# Fitting an antibody to the exposed sheet of ThiS

An exposed β-sheet poses an awkward chemical problem. Its greasy side chains offer little depth to grip, and a binder that covers them must also satisfy the neighbouring charges and backbone groups it strips of water. Here the sheet belonged to the sulfur carrier protein ThiS, and the binder was an antibody Fv. Every structure and outcome below was computed, with nothing measured at the bench.

Target sequence: MNVTINGATRDVPEDLTVQKLVEHLGLGGGPVAVEINREIVPRAEHPTRKVAGGDVIEIVHFVGGG

Starting Fv: VH: QVQLVQSGAEVKKPGSSVKVSCKASGGSVSNLIISWVRQAPGQGLEWMGWIFPAIDAANYAQKFQGRVIITADESSNTAYMELNSLKSEDTAVYYCAKDRYDKIEGHPTLPVLVIEIWGQGTMVTVSS VL: DIVLTQTPLSLPVSLGDQASISCRSSQSLSEIYGKDHVHWYLQKPGQSPKLLIYKASNRYSGVPDRFSGSGSGTDFTLKISRVEAEDLGVYFCSQTDENLRTTFGAGTKLELK

A model of the two together, with the target as the first chain:
Amino acid sequence: MNVTINGATRDVPEDLTVQKLVEHLGLGGGPVAVEINREIVPRAEHPTRKVAGGDVIEIVHFVGGG
Amino acid sequence: QVQLVQSGAEVKKPGSSVKVSCKASGGSVSNLIISWVRQAPGQGLEWMGWIFPAIDAANYAQKFQGRVIITADESSNTAYMELNSLKSEDTAVYYCAKDRYDKIEGHPTLPVLVIEIWGQGTMVTVSS
Amino acid sequence: DIVLTQTPLSLPVSLGDQASISCRSSQSLSEIYGKDHVHWYLQKPGQSPKLLIYKASNRYSGVPDRFSGSGSGTDFTLKISRVEAEDLGVYFCSQTDENLRTTFGAGTKLELK
Repeated sequence: MNVTINGATRDVPEDLTVQKLVEHLGLGGGPVAVEINREIVPRAEHPTRKVAGGDVIEIVHFVGGG
Repeated sequence: QVQLVQSGAEVKKPGSSVKVSCKASGGSVSNLIISWVRQAPGQGLEWMGWIFPAIDAANYAQKFQGRVIITADESSNTAYMELNSLKSEDTAVYYCAKDRYDKIEGHPTLPVLVIEIWGQGTMVTVSS
Repeated sequence: DIVLTQTPLSLPVSLGDQASISCRSSQSLSEIYGKDHVHWYLQKPGQSPKLLIYKASNRYSGVPDRFSGSGSGTDFTLKISRVEAEDLGVYFCSQTDENLRTTFGAGTKLELK
């Protein structure tokens, strides 16, 4: 399915949760902020919130201590 | 528009603790990045830390690590800053503030944090 | 930590003057982040600071166009093309490092001669 991630169109597997999307992108190490269609998806919802075709997704890595 | 309203002025003795509240309106505190910044009388601004409840993340200035605890309570829509083991040099106005984050262009996974909206400030006086 | 050095610490002006305030970082911000993360605030007496300029050159909503920011690397400048009475106060620069920690410059007081 096609989604927009950080301004770039990507083709990603079907049936992804937000958690699986973050893992698919190699961003599973540390806290991330995920917005879908300009709404924050709380970390507690990442394992269950599904990604849909046409979603506009912003992912930001909040890594402290470099 | 998010607005931040802080608790009233406090007078504390050395060795005690203070907990300043910051009530948000116009948005859920859980979805905000809240920074705390202090200003001693006649001095500049000193950043203390931030909290981002939605992702269970917080960060503290090295100077305050171990003395400051920043928390948020979703049910009251309020963030808190607790400063322990108070000394006279902790006398300051304490601000809460909302950060926003933007992506770094060319670096879609790194944020730029910008302190955007400030509370009115809370004077904390530490004296014997 | 990155240290921000502001000059001058006090800037006496007449109304209508141009004003220029400098912020210098101890390390090149563009080398660390690839982009400039310097922000500017105005604090009037008895008030909270207010955001003026973010990411070196972007005016915040409602900020008059007489305010402009510029610079890169280690040297950043805030300019006021024509100072008005409402512009008087203390100007602070800030940056956020790669560890998402913020530091402030010591401030520049813009005051009448």

Numbering runs sequentially along each chain. Antibody residues are marked HC (heavy chain) or LC (light chain), and unmarked residues belong to ThiS. Each round modified the parent, meaning the best design up to that point.

At the outset, CDR-H2 lay over Pro31, Val32, Ala33 and Ile40, with a backbone hydrogen bond from HC Ala54 to Arg43. CDR-H3 followed the strand from Glu58 to His61, and CDR-L3 met the glycine tail. Side chains from both antibody chains surrounded Phe62.

## The sheet face around Phe62

Round 1 combined HC Phe52→Trp, HC Tyr101→Lys and HC Leu113→Asn, and the verdict was a large predicted loss. All three original side chains had touched Phe62. HC Phe52 had also covered Ala33 and Ile40, while HC Tyr101 had rested on Ala33 and Val60 and hydrogen-bonded to Glu35. No reliable pose emerged, so I could only infer that added bulk and polarity disrupted this hydrophobic cluster.

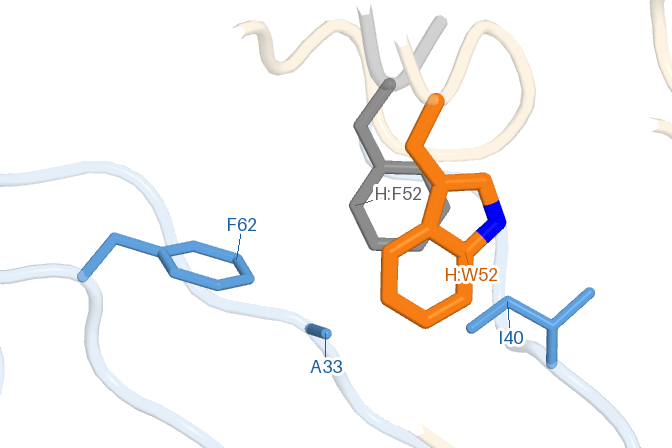
HC Phe52→Trp beside Ala33, Ile40 and Phe62, with the old side chain gray, the new one orange and target residues blue. The close-ups each come from a single predicted structure, whose polar contacts are dashed; the text goes by what most predictions agree on, which may be fewer bonds.

Computationally, the round 2 binder, carrying HC Phe52→Leu and HC Tyr101→Ser, bound far less favorably than the parent. Its placement was again uncertain. Removing both rings probably left the sheet poorly covered, and serine was presumably too short to reach Glu35.

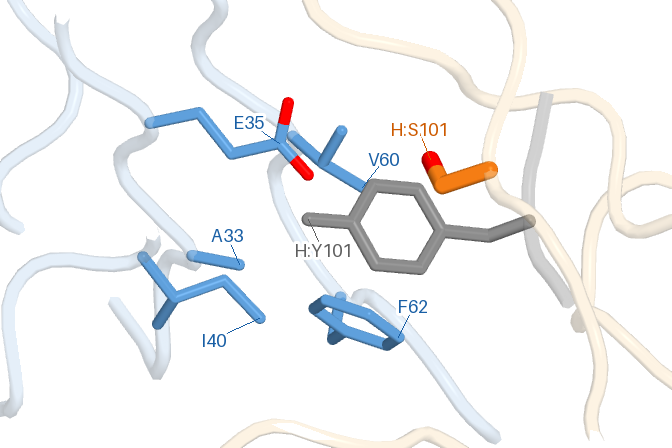
HC Tyr101→Ser with Ala33, Glu35, Ile40, Val60 and Phe62.

For round 3, HC Phe52→Gly with HC Lys103→Ile, predicted affinity declined steeply, and the complex could not be modelled convincingly. HC Lys103 had lain against Asn6 and formed a salt bridge with Glu58. Isoleucine cannot pair with a carboxylate and glycine offers nothing in place of a ring, so either could have been responsible.

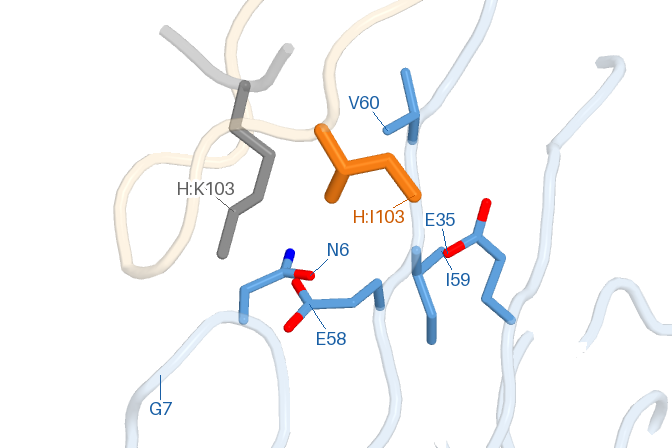
HC Lys103→Ile near Asn6, Glu35, Glu58 and Val60.

## The light-chain periphery and the strand edge

Round 4 tested LC Gly34→Ser and LC Thr102→His, which together came out neutral in the prediction. Neither position made a lasting contact before or after. HC Lys103 shifted its packing from Asn6 to Val60, and HC Pro108 lost its backbone hydrogen bond to Asn6, at no evident net cost. The parent was kept.

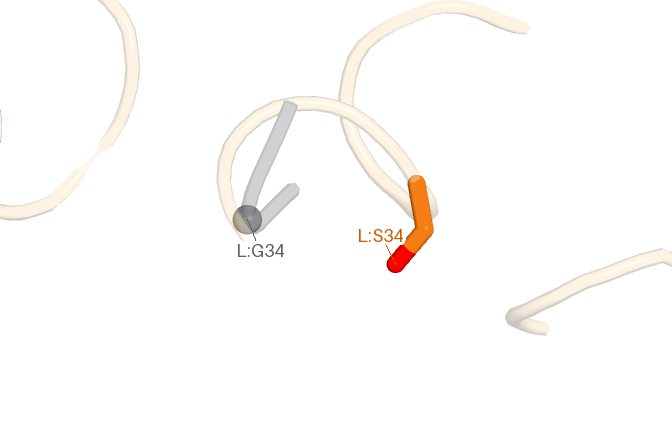
LC Gly34→Ser, with the old binder laid onto the new pose and no target residue close enough to draw.

With HC Phe52→Ile and HC Thr109→Asp, the round 5 binder was computed to bind much more weakly than the parent. It had no dependable pose. HC Thr109 had touched Leu27 and made a backbone-to-backbone hydrogen bond with His61. Aspartate could preserve that bond in principle, but would put a charge beside a leucine. The loss of the HC Phe52 ring might equally have explained the result.

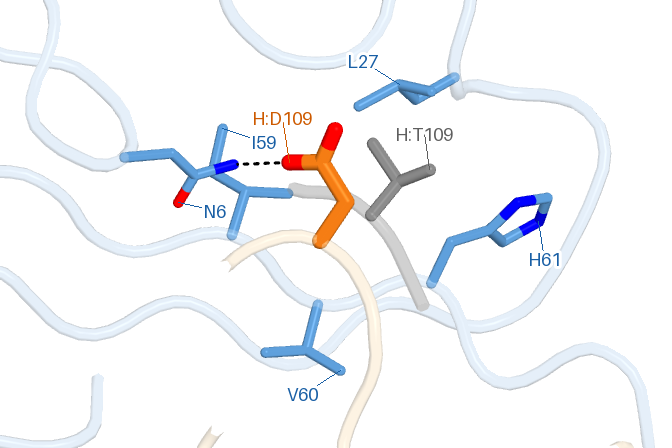
HC Thr109→Asp near Asn6, Leu27, Ile59, Val60 and His61.

## CDR-H2 and its neighbours on the sheet

In round 6, HC Ala57→Met with LC Ser30→Leu, modelled affinity held steady. The methionine kept alanine's contact with Pro31 and reached Phe62, while LC Leu30 stayed clear of the target. However, HC Phe52 lost Ile40, HC Ile55 lost Val32 and HC Lys103 lost Asn6, perhaps cancelling any benefit. Neither substitution was retained.

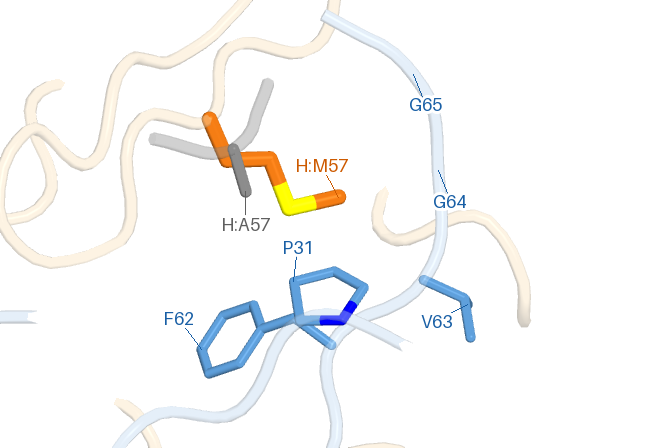
HC Ala57→Met near Pro31, Phe62 and Val63.

Round 7 paired HC Trp50→Phe with HC Ile55→Leu and gave a predicted loss. HC Trp50 had leaned on Phe62, and HC Ile55 had spanned Val32, Ala33 and Phe62. Both substitutions preserved hydrophobicity, yet the pose became uncertain, suggesting that ring size or side-chain branching mattered too.

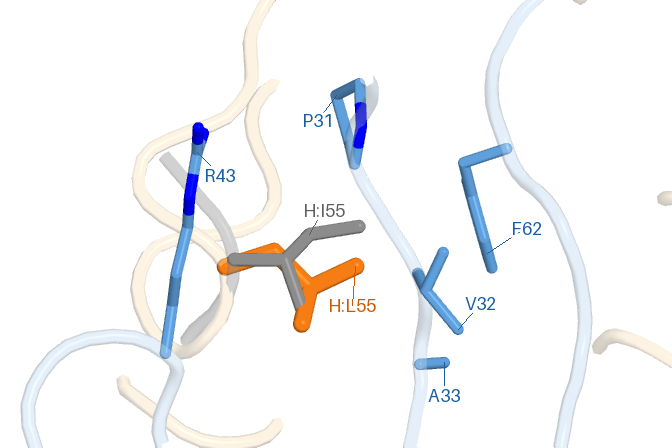
HC Ile55→Leu with Pro31, Val32, Ala33, Arg43 and Phe62.

The round 8 binder, carrying HC Asn31→Leu and HC Phe52→Ile, compared very unfavorably with the parent in the calculation. Both original residues had touched Ile40. Leucine might seem a natural partner for it, but no credible pose formed. As in round 5, isoleucine may have been a poor substitute for a flat ring.

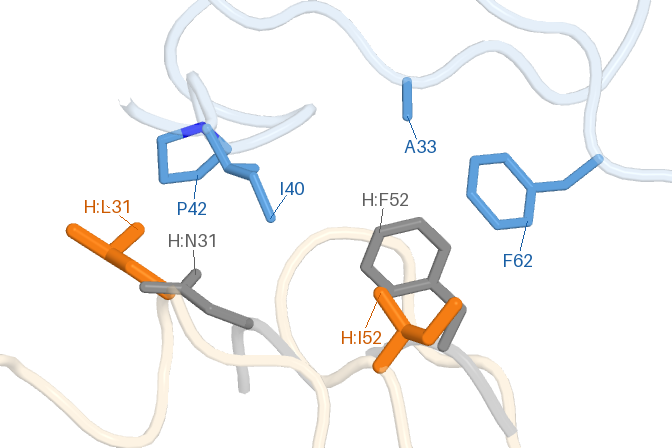
HC Phe52→Ile and HC Asn31→Leu with Ala33, Ile40, Pro42 and Phe62.

## CDR-H3 across the sheet

For round 9, HC Asn59→Ser with HC Tyr101→Thr, predicted affinity declined. HC Asn59 had only grazed Gly64, and serine made no consistent contact. HC Thr101 still touched Val60 but gave up Ala33, Phe62 and the Glu35 hydrogen bond, which seemed the likelier cause. HC Lys103 and HC Pro108 also lost interactions with Asn6.

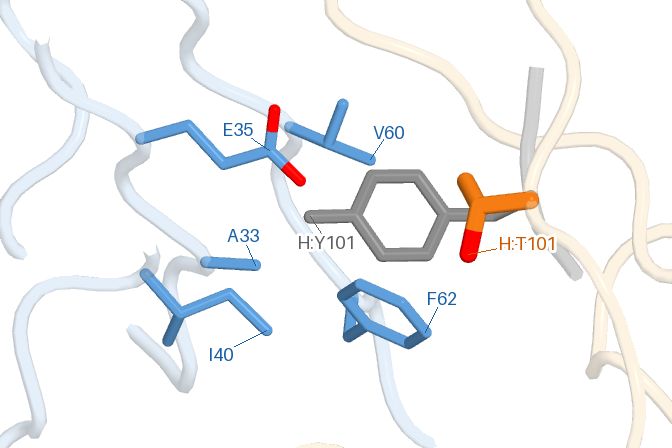
HC Tyr101→Thr with Ala33, Glu35, Ile40, Val60 and Phe62.

Round 10 introduced HC Asp56→Glu and HC Thr109→Tyr, and the verdict was a predicted gain. HC Glu56 merely brushed Arg43, as the aspartate had. HC Tyr109 kept the Leu27 contact and the His61 backbone bond, and added packing on Ile59 and a hydrogen bond to Arg10, although HC Pro108 no longer packed against Asn6. A ring with a polar tip plausibly suited this greasy edge with an arginine beyond it, but the substitutions were never separated. This design became the parent.

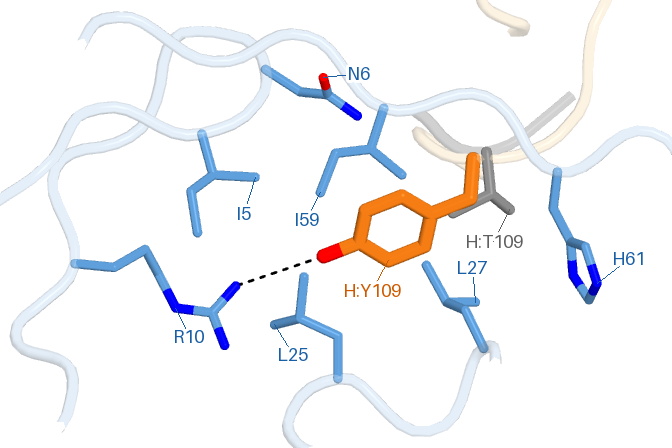
HC Thr109→Tyr with Arg10, Leu25, Leu27, Ile59 and His61.

Computationally, the round 11 binder, with HC Phe52→Tyr, HC Tyr101→Arg and HC Leu110→Glu, bound less well than the new parent. HC Tyr52 retained the phenylalanine's contacts, and HC Ala54 gained Ile40. HC Arg101 formed a salt bridge with Glu35 and kept Val60 and Phe62, but lost Ala33. HC Glu110 skimmed Val60, as leucine had, and also Val63. The cost of stripping water from new charges beside valines may have outweighed the salt bridge.

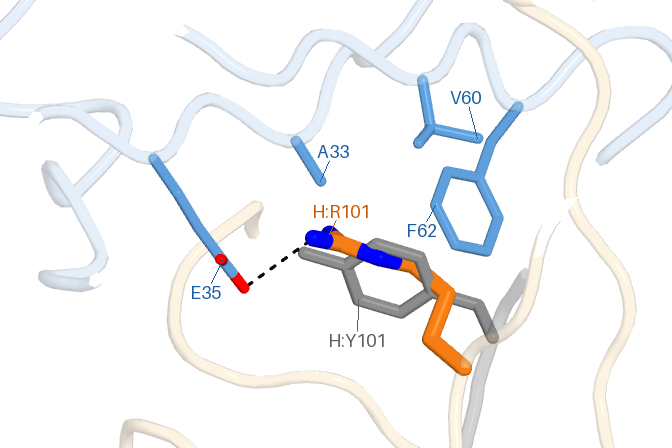
HC Tyr101→Arg with Ala33, Glu35, Val60 and Phe62.

In round 12, HC Tyr101→Asn with HC Leu110→Phe, expected affinity fell. The asparagine lost Ala33 and Glu35 and scarcely reached Val60 or Phe62. HC Phe110 remained in only glancing contact with Val60, and HC Pro108 regained its packing on Asn6. A short polar residue apparently could not replace the tyrosine.

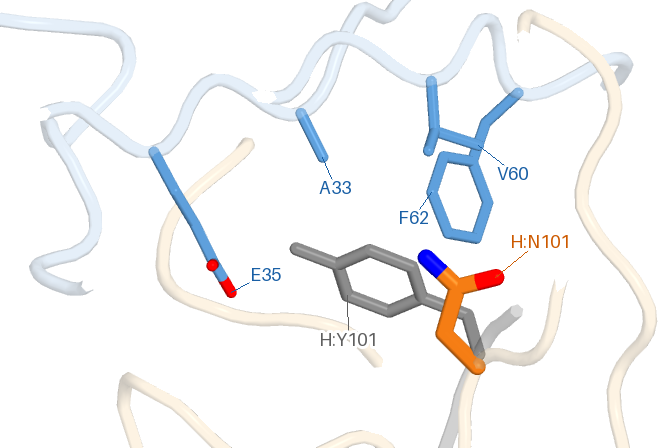
HC Tyr101→Asn with Ala33, Glu35, Val60 and Phe62.

## The patch from Pro31 to Ala33

Round 13 combined HC Ile55→Pro and HC Leu110→Tyr, for a predicted loss. In this parent, HC Ile55 had covered Pro31, Val32, Ala33 and Phe62 and made a backbone hydrogen bond to Arg43. Proline kept only Ala33, perhaps because its compact ring both shortened the reach and constrained the loop. HC Tyr110 picked up Val63, but HC Tyr101 lost Ala33 and HC Leu113 lost Phe62.

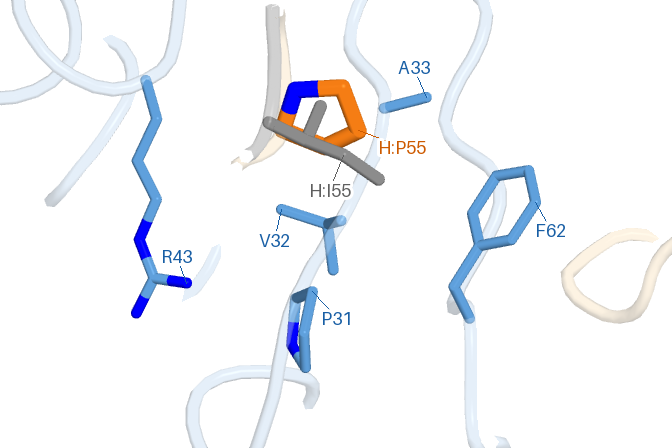
HC Ile55→Pro with Pro31, Val32, Ala33, Arg43 and Phe62.

Carrying HC Ile55→Phe and LC Asn99→Ser, the round 14 binder was modelled as far weaker than the parent. No trustworthy pose remained. LC Asn99 had by then been only marginally in touch with Gly64 and Gly65, so I suspected the phenylalanine, which may not have fitted the space that isoleucine filled.

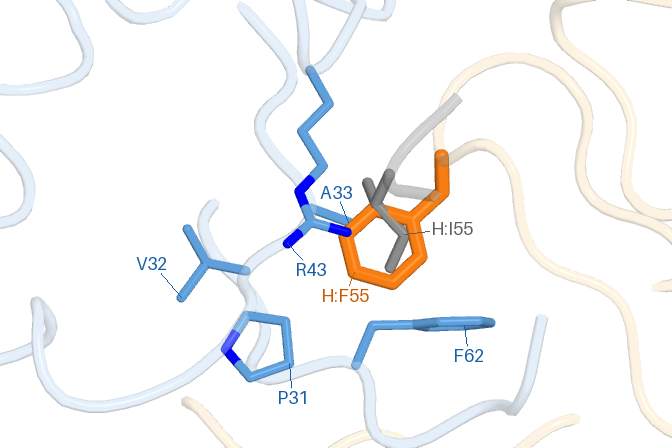
HC Ile55→Phe with Pro31, Val32, Ala33, Arg43 and Phe62.

For round 15, HC Ile55→Asp with HC Lys103→Leu, predicted affinity dropped sharply. The aspartate made only faint contact with isoleucine's former partners and formed no salt bridge with Arg43. HC Leu103 touched Asn6 but forfeited the Glu58 salt bridge. HC Ala57 lost Pro31 and HC Tyr109 lost Ile59, while HC Ala54 gained Pro42 and HC Tyr101 packed against Glu35. Both substitutions looked mismatched, one putting charge on a greasy patch and the other removing an acid's partner.

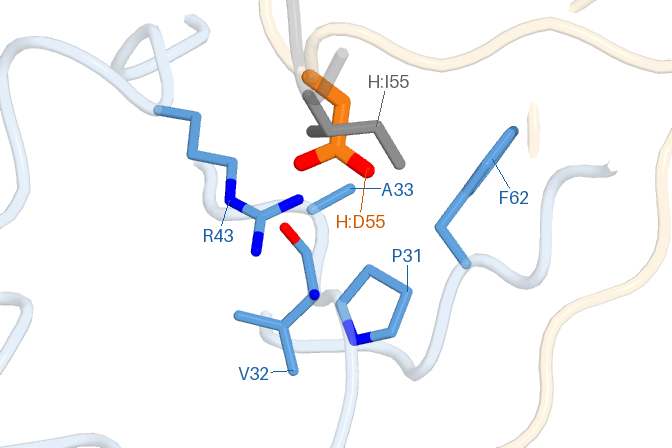
HC Ile55→Asp with Pro31, Val32, Ala33, Arg43 and Phe62.

## CDR-L3 and the C-terminal tail

Round 16 brought together HC Ser28→Thr, LC Asn99→Thr and LC Leu100→Phe, and registered a predicted gain. HC Thr28 stayed off the target, and LC Thr99 grazed Gly64 and Gly65 as before. LC Phe100 kept leucine's contact with Phe62 and extended to Gly65. HC Pro111 also gained Phe62, while HC Ile33 and HC Tyr101 lost it. A broad ring lying against Phe62 and bare glycine backbone was a plausible explanation, though not one tested alone. All three substitutions were carried forward.

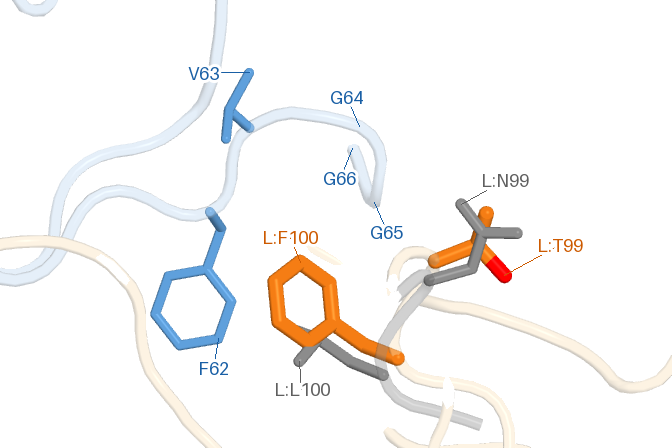
LC Leu100→Phe and LC Asn99→Thr with Phe62, Val63, Gly64, Gly65 and Gly66.

Computationally, the round 17 binder, carrying HC Asp99→Thr and LC Glu98→Asp, bound more favorably than that parent. The HC position made no stable contact either way, and the LC position only brushed Val63, so their own contacts did not explain the result. The loops may have resettled: HC Ile33 and HC Tyr101 regained Phe62, and LC Phe100 moved from Gly65 to Val63. Both substitutions were kept.

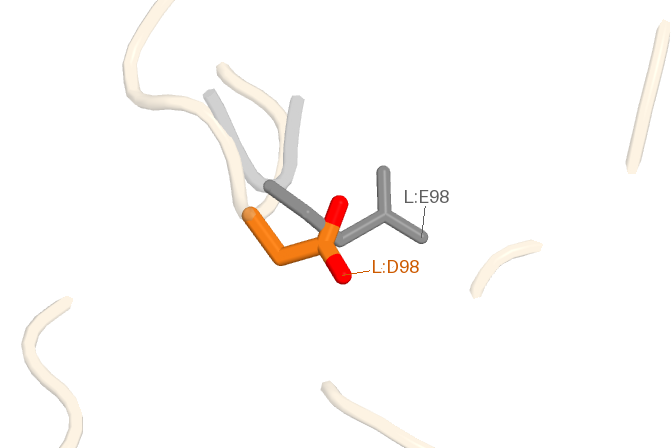
LC Glu98→Asp, with no target residue close enough to draw.

## The assembled interface

The round 17 design was the best overall, combining the substitutions from rounds 10, 16 and 17. It was predicted to bind far better than the starting Fv, although its modelled interface was only moderately certain and no longer showed the hydrogen bond to Arg10.

Final Fv: VH: QVQLVQSGAEVKKPGSSVKVSCKASGGTVSNLIISWVRQAPGQGLEWMGWIFPAIEAANYAQKFQGRVIITADESSNTAYMELNSLKSEDTAVYYCAKTRYDKIEGHPYLPVLVIEIWGQGTMVTVSS VL: DIVLTQTPLSLPVSLGDQASISCRSSQSLSEIYGKDHVHWYLQKPGQSPKLLIYKASNRYSGVPDRFSGSGSGTDFTLKISRVEAEDLGVYFCSQTDDTFRTTFGAGTKLELK

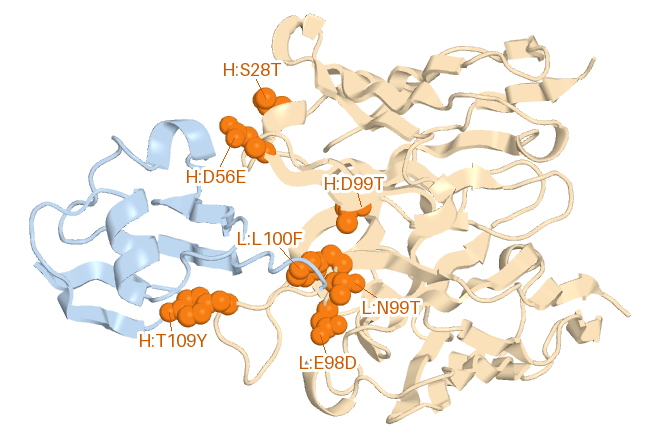
The whole final complex, with ThiS pale blue, the Fv pale orange and side chains that differ from the start as orange spheres.

## What ThiS asks of a binder

The predictions favored a close-fitting hydrophobic cover over Phe62, Ala33, Ile40 and Val60. Its core was an aromatic HC Phe52, a branched HC Ile55 and HC Tyr101, which could cover the sheet and hydrogen-bond to Glu35. HC Ile33, HC Trp50, HC Pro111 and HC Leu113 completed the enclosure of Phe62.

Around that core, the models favored a positive HC Lys103 opposite Glu58, backbone hydrogen bonds to Asn6, Arg43 and His61, and larger rings at the margins: HC Tyr109 against Leu27 and Ile59, and LC Phe100 against Phe62 and Val63.

They disfavored designs that removed the central rings, reshaped HC Ile55, put charge on the greasy face or left Glu58 unpaired. Since substitutions always came in groups, these preferences remained inferences about individual positions.